User: A histidine sits in a loop at the center of this binding site on the SUKH-3 immunity protein, part of a toxin-antitoxin system from Actinomycetes. I have a 63-residue minibinder for it.

Target: MNEAAASALRPLPTVDLPPAVPSLSQSLRDKVTRGLTYNEGAWIFTEHVGQWVGAPASASAAIAKMGWQDLSGYEWNVNAFHLEDYAPVQVENLDGQPQIGREDQVLALRLGLAVADGVFALIRALPEPVPVRCVISANDTCVVFRFHQIRPGDEWIDGMLRDLDHPEMIVVADHHP

Starting binder: MWFELAEEVIEKAEKYLSKGPEDEKLKRTTENSLEIVKKSYETGFPPSPAYQKFLKELLKEIN

Modelled complex:
């Protein structure tokens, strides 16, 4: 969690608090409860499998077609989604720029923490749980949830996280089952 | 598909801006949208469905 995210989240200091606002929307709850699908060494949201228009049937074909780095890159891209689409937040459009107020960014970020907890629970329930990382980033234009398995060779993802650091709020949450 | 939409926006926005348009609001809107689309295209992560709908409307205005 970077300094901006830590500062924004301090008004809710206890890790025992459920997300007070919002309750997960039905569609976000559906995403989590539909679970994860295994695809050639990758774990992806089951909901996203059917929504990938024009996507190849396999992880290796998707990686080759899209120019992604590896299976972590596959997960990074396929598991990504906009949290603002699932939150009761206002997204304005100012001269072609999406605008999300700070309070709405924090609200959507809190949704991401709830999704991360859901992903960790799904991972723990697997016959052979794997370490995973959830990354939630928020700025004036979008709030994005991502997750991927933690694998050797993920150093290129660390570079992307550094590039997101300012002025974005970033939460990184690892789960080592 | 996002990549097809992104490529069309980049092509048409750059062409529109190269003409030296005088509509300052549409020019600024096009410049901002182009920057967002290029970044999204490079990372491979699409903007929200609502923003993609806006981009389709923008293409009509700068065509």
């Amino acid at each position: 969690m970077n300094e901006a995210a830590a500062s924004a989240l301090r008004p809710l200091p206890t890790v025992d608090l459920p997300p007070a606002v919002p309750s997960l929307s039905q569609s976000l709850r559906d995403k989590v409860t539909r679970g994860l699908t295994y695809n050639e060494g990758a774990w992806i949201f089951t909901e996203h499998v059917g929504q990938w228009v024009g996507a190849p049937a396999s992880a290796s074909a998707a990686i080759a077609k899209m120019g992604w780095q590896d299976l972590s890159g596959y997960e990074w891209n396929v598991n990504a989604f906009h949290l603002e689409d699932y939150a009761p937040v206002q997204v304005e459009n100012l001269d072609g720029q999406p605008q999300i107020g700070r309070e709405d960014q924090v609200l959507a970020l809190r949704l991401g923490l709830a999704v991360a907890d859901g992903v960790f629970a799904l991972i723990r329930a697997l016959p052979e749980p794997v370490p995973v990382r959830c990354v939630i980033s928020a700025n004036d234009t979008c709030v994005v949830f991502r997750f991927h398995q933690i694998r050797p060779g993920d150093e290129w993802i660390d570079g992307m996280l550094r590039d997101l650091d300012h002025p974005e709020m970033i939460v990184v949450a690892d789960h080592h089952p | 598909m996002w990549f097809e939409l992104a490529e069309e926006v980049i092509e048409k926005a750059e062409k529109y801006l190269s003409k030296g348009p005088e509509d300052e609001k549409l020019k600024r809107t096009t410049e901002n949208s182009l920057e967002i689309v290029k970044k999204s295209y490079e990372t491979g992560f699409p903007p929200s469905p609502a923003y993609q709908k806006f981009l389709k409307e923008l293409l009509k205005e700068i065509n």

How do the two fit together?

Expert: All structures and effects here are computed predictions, and none is confirmed by experiment. The binder's loop between helices 2 and 3 runs along that histidine, target His82, with hydrogen bonds from the backbone of binder Pro46 and Ser48. Binder Phe45 rests against target Ala80, Phe81, His82 and Val144. Helices 2 and 3 meet the target's stretch from Asn93 to Pro98. This design is our initial reference, meaning the best so far, against which each candidate is compared.

User: What does Phe54Tyr do in the binder's helix 3?

Expert: The predicted effect is negative. Phe54 lies against target Asn93 and Gly96. Tyrosine adds only a hydroxyl, but this candidate cannot be placed on the target with confidence, so the structural cause is uncertain.

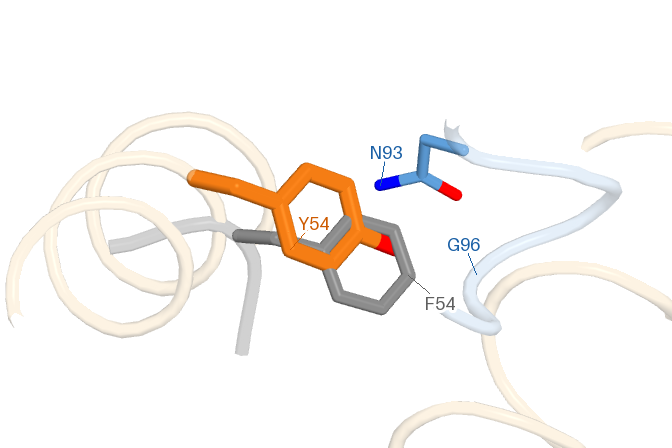
Phe54Tyr near target Asn93 and Gly96, with the old side chain in gray, the new one in orange and target residues in blue. Throughout, dashed lines are the polar contacts of just the one model drawn; the text follows the consensus of the predictions, so the two can differ.

User: And Phe3Glu, in helix 1?

Expert: It is computed to be unfavorable. Phe3 packs against target Met66, which the glutamate only grazes. A charged side chain is probably a poorer partner for methionine in this arrangement.

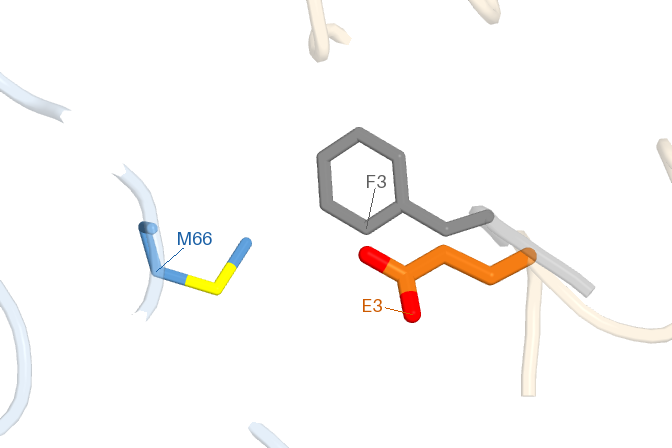
Phe3Glu with target Met66.

User: What about Pro49Asp, at the start of helix 3?

Expert: The predicted effect is strongly positive, and this candidate becomes the reference. Pro49 hardly reaches target Asp85, whereas Asp49 packs against it and forms a hydrogen bond to it through the backbone. Binder Ser48 also gains contact with target Glu84, and binder Ala50 with target Val91.

Proline has no backbone NH to donate, so replacing it probably lets the start of the helix engage the target's carboxylate. The gain comes even though two negative charges now sit close together.

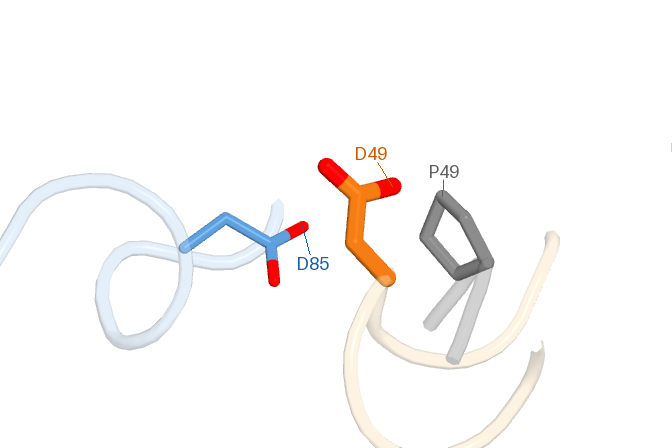
Pro49Asp with target Asp85.

User: How do Lys25Phe, Arg28Lys and Phe45Tyr fare together?

Expert: They are computed to be strongly unfavorable. In helix 2, position 25 only brushes target Asp95 before and after, and Lys28 preserves the arginine's salt bridge to that residue. Tyr45 gains a hydrogen bond to target His82 and stays against Ala80, but loses Phe81 and Val144. The hydroxyl may draw the ring off that nonpolar surface, although the three mutations cannot be judged separately.

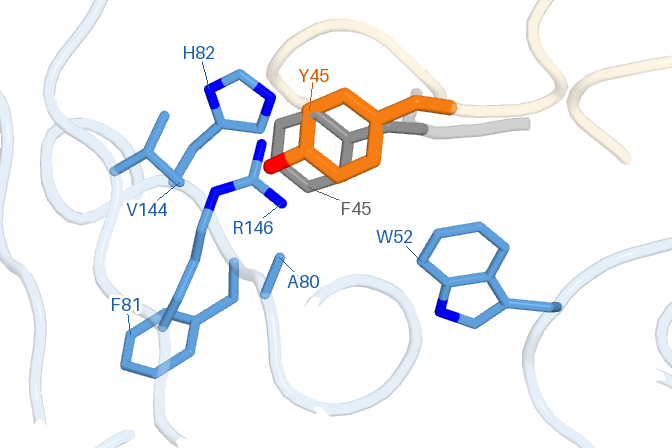
Phe45Tyr among target Trp52, Ala80, Phe81, His82, Val144 and Arg146.

User: What does Phe54Tyr do now that Asp49 is present?

Expert: Its predicted effect is neutral. Tyrosine lies against target Asn93 and Gly96, just as phenylalanine does. Elsewhere, binder Ser33 gains a hydrogen bond to the backbone of target Gly96, and contact with target Gln97 is gained by binder Tyr51 and lost by Asn32. The same mutation can thus behave differently in another background.

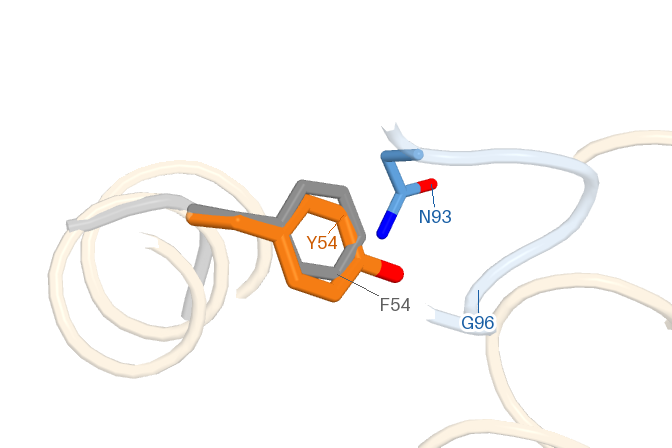
Phe54Tyr with target Asn93 and Gly96.

User: What happens with Glu35Lys in helix 2?

Expert: Essentially no change is predicted. Neither side chain makes a lasting contact with the target, which likely explains why reversing the charge matters so little.

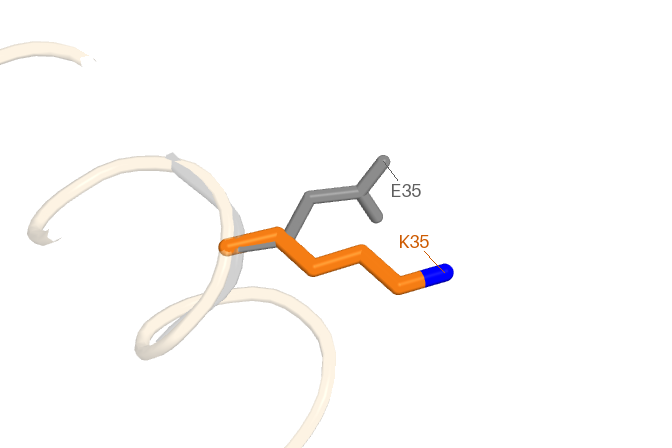
Glu35Lys, with no target residue close enough to be drawn.

User: And Asn32His, Tyr51Lys and Phe54Tyr as a set?

Expert: The predicted effect is strongly negative. Asn32 hydrogen-bonds to the backbone of target Asp95 and packs on Gly96 and Gln97, while His32 engages only Gln97, adding a hydrogen bond there. Lys51 keeps the tyrosine's bond to the backbone of target Gly96 and its contact with Pro98, but no longer packs on Gly96. Tyr54 loses target Asn93. Binder Arg28 also loses its salt bridge, and Ile36 its contact with target Gln97.

The fit around this target loop appears to loosen broadly. Since Phe54Tyr alone is neutral on this reference, suspicion falls on the other two mutations or on the combination.

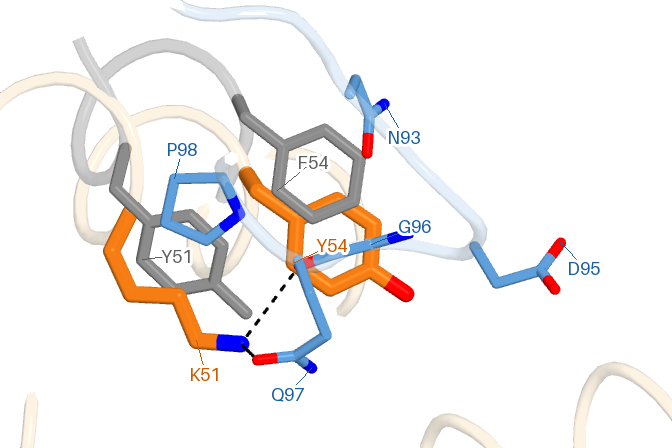
Tyr51Lys and Phe54Tyr near target Asn93, Asp95, Gly96, Gln97 and Pro98.

User: What comes of Phe3Glu with Thr29Ile and Ala50Ser?

Expert: The set is computed to be neutral. In the current reference Phe3 lies against target Trp52, and the glutamate meets Val53 instead. Ile29 packs on target Asp95 as threonine does, while Ser50 only skims target Asp85 and Val91, loosening alanine's contact with the valine. Binder Ser33 gains a bond to the target's Gly96 backbone, and Asn32 leaves target Gln97. These shifts may be small or may offset one another.

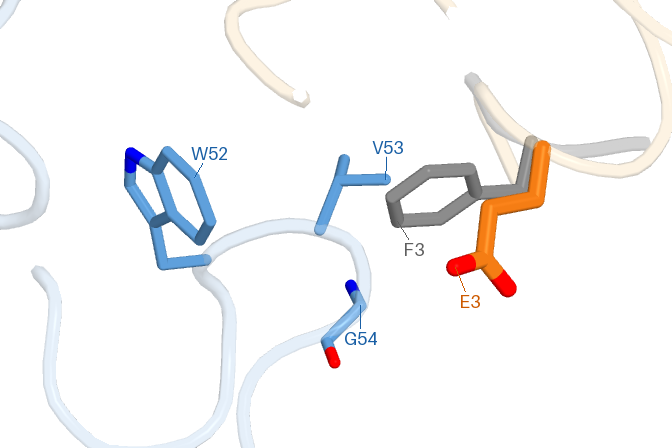
Phe3Glu near target Trp52, Val53 and Gly54.

User: How about Lys25Asn?

Expert: The prediction is about level with the reference. Lys25 is only in fleeting reach of target Asp95, so the shorter, uncharged asparagine probably gives up little by having no steady partner. Binder Asn32 again loses target Gln97, with no evident cost.

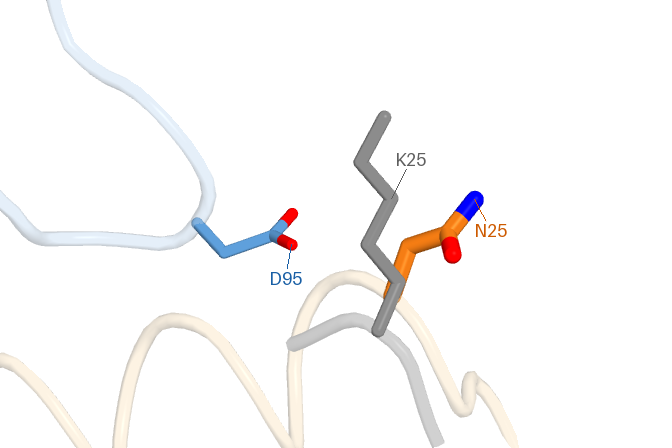
Lys25Asn with target Asp95.

User: What is the result of Arg28Asp, Phe45Met and Phe54Ile?

Expert: Together they are computed to be unfavorable. Asp28 loses the salt bridge to target Asp95, as expected when a positive charge turns negative, though binder Lys25 forms one instead. Met45 retains all of phenylalanine's partners, and Ile54 keeps target Asn93 and Gly96 while adding Pro98. Binder Asn32 loses its bond to the Asp95 backbone, and both it and Ile36 come away from target Gln97. The losses cluster on helix 2, which suggests the charge reversal as a cause without isolating it.

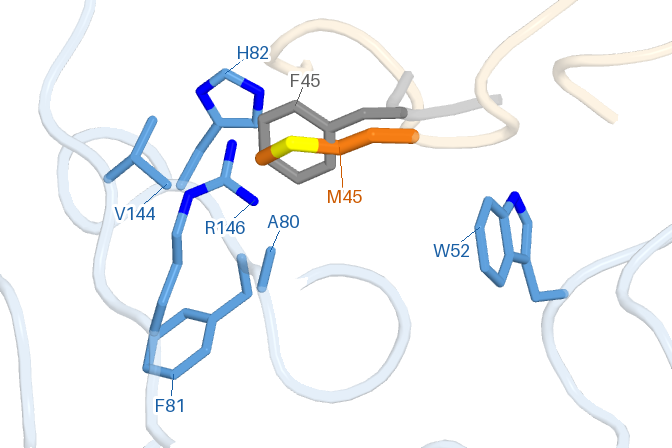
Phe45Met among target Trp52, Ala80, Phe81, His82, Val144 and Arg146.

User: And Phe3Glu, Ala13Ser and Phe54Tyr together?

Expert: Here the predicted effect is positive, and all three mutations carry forward into a new reference. Tyr54 hydrogen-bonds to the backbone of target Val91 and packs on Glu92 and Asn93, leaving Gly96. Glu3 lies against target Val53 in place of phenylalanine's Trp52, and binder Met1 loses its packing on Val53. Position 13, in helix 1, has no steady target contact either way.

The new hydrogen bond is a plausible contributor, since phenylalanine has no hydroxyl to offer. However, neither Phe54Tyr nor Phe3Glu helps alone in the earlier candidates, so the credit belongs to the combination.

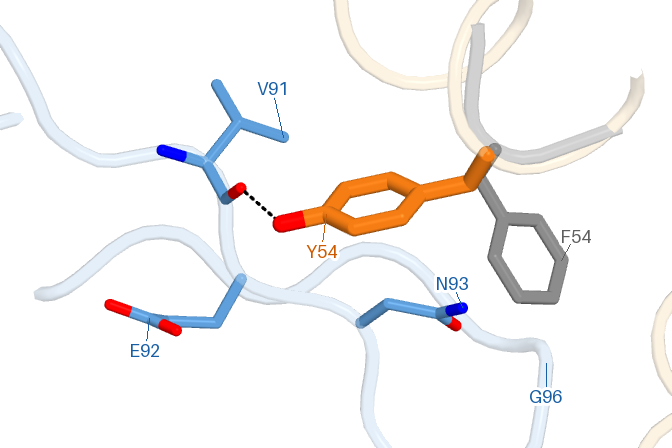
Phe54Tyr with target Val91, Glu92, Asn93 and Gly96.

User: What does Asp49Leu do?

Expert: It is computed to be neutral. Leucine keeps both the backbone hydrogen bond and the packing with target Asp85. Removing the neighboring like charge brings no clear gain, which suggests that the backbone matters more here than the side chain.

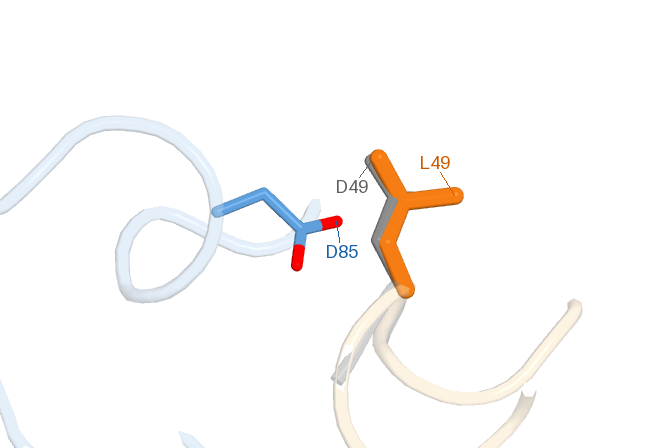
Asp49Leu with target Asp85.

User: What about Phe45Glu, in the loop?

Expert: A large negative effect is predicted. Glutamate forms a salt bridge with target Arg146 but gives up the packing on Ala80, Phe81, His82 and Val144. Binder Asn32 also loses target Gly96 and Gln97, while Ala50 gains a backbone hydrogen bond to target Asp85. This mutation is the only one in the candidate, so the new polar contacts apparently cannot replace a hydrophobic side chain on that patch.

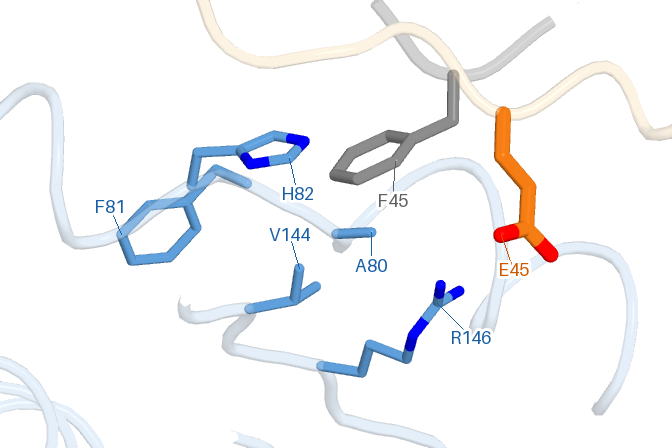
Phe45Glu near target Ala80, Phe81, His82, Val144 and Arg146.

User: How do Met1Ser, Ser40Ala and Asp49Leu compare?

Expert: Their predicted effect is negligible. The binder's first residue only brushes target Val53 in either form, and position 40 in helix 2 has no steady partner. Leu49 maintains the bond and packing with target Asp85, and the loss of binder Asn32's contact with target Gln97 again seems tolerated.

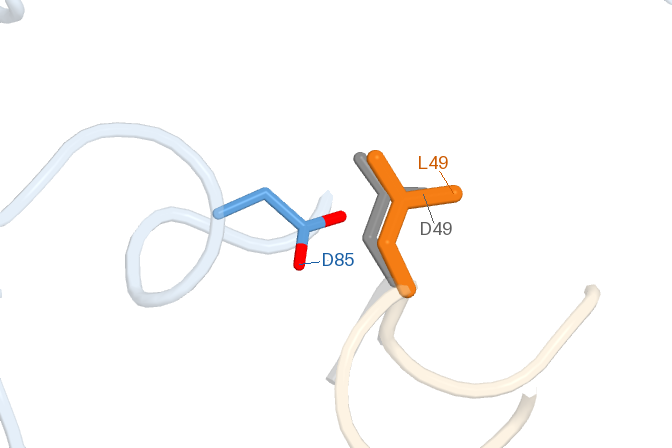
Asp49Leu beside target Asp85.

User: And Asp49Pro?

Expert: It is computed to be strongly unfavorable. No reliable placement of the binder emerges, so the new contacts are unknown. Still, proline cannot donate the backbone hydrogen bond that aspartate and leucine both make to target Asp85, which fits the result.

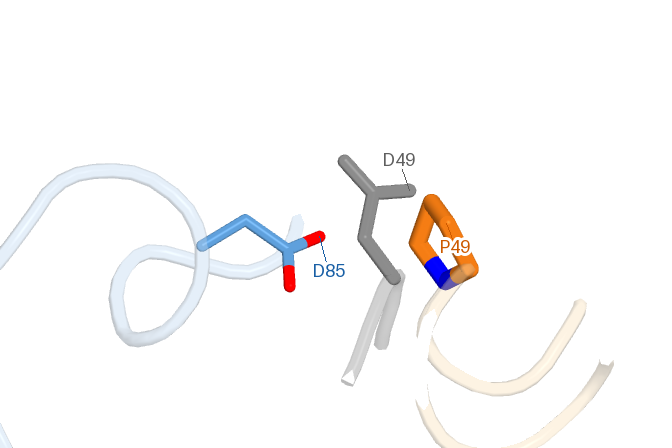
Asp49Pro with target Asp85.

User: What happens with Gly44Lys, Asp49Leu and Leu59Ile?

Expert: The predicted effect is neutral. In the binder's loop, Lys44 packs on target Trp52 and Met66, where glycine scarcely reaches Trp52. Leu49 holds on to target Asp85, position 59 in helix 3 has no lasting target contact, and binder Asn32 loses target Gln97. The added packing at this edge of the site brings no net benefit in this set.

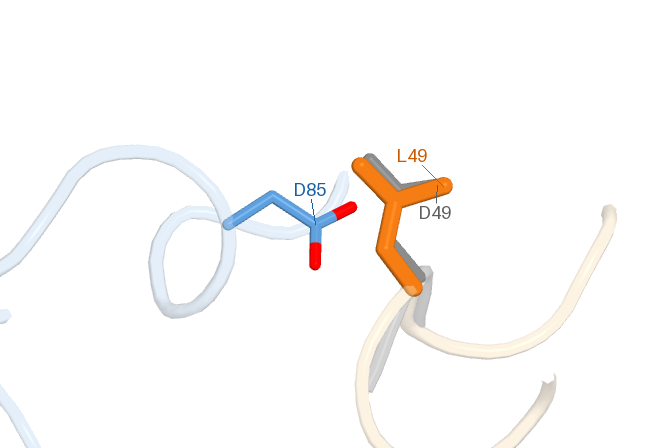
Asp49Leu next to target Asp85.

User: And Glu3Gln, Lys25Gly and Asp49Asn?

Expert: These are computed to make little difference. Gln3 loosens glutamate's contact with target Val53, and Gly25 drops lysine's faint touch on target Asp95. Asn49 sheds the negative charge while keeping the backbone bond and packing with target Asp85, consistent with the behavior of leucine.

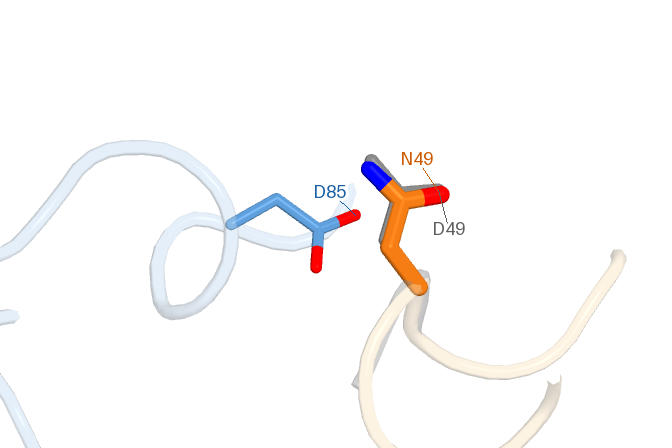
Asp49Asn with target Asp85.

User: Which design comes out best overall?

Expert: It is the reference carrying Phe3Glu, Ala13Ser, Pro49Asp and Phe54Tyr. Its interface is predicted with confidence and is computed to be far more favorable than that of the starting design.

Final binder: MWEELAEEVIEKSEKYLSKGPEDEKLKRTTENSLEIVKKSYETGFPPSDAYQKYLKELLKEIN

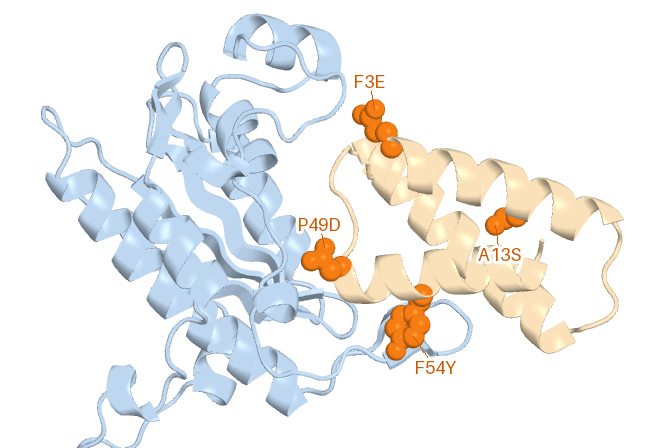
The whole final complex, with the target in pale blue, the binder in pale orange and the side chains that differ from the start as orange spheres.

User: What does this target want from a binder?

Expert: The predictions favor a free backbone NH at binder position 49, facing target Asp85. Aspartate, leucine and asparagine all serve there. They also favor a hydrophobic side chain at position 45, with phenylalanine the best supported, covering target Ala80, Phe81, His82 and Val144. Beside it, the backbone of binder Pro46 and Ser48 bonds to target His82.

Around the target's Asp95 loop, the favored designs keep a positive charge at binder position 28, along with Asn32 and Tyr51 to hydrogen-bond to the target backbone, though that evidence comes from combined mutations. Binder Tyr54 can add a bond to the backbone of target Val91, but its value depends on the background. Binder positions 25 and 35 appear permissive.

The predictions argue most clearly against proline at position 49 and against trading the hydrophobic packing at position 45 for a salt bridge.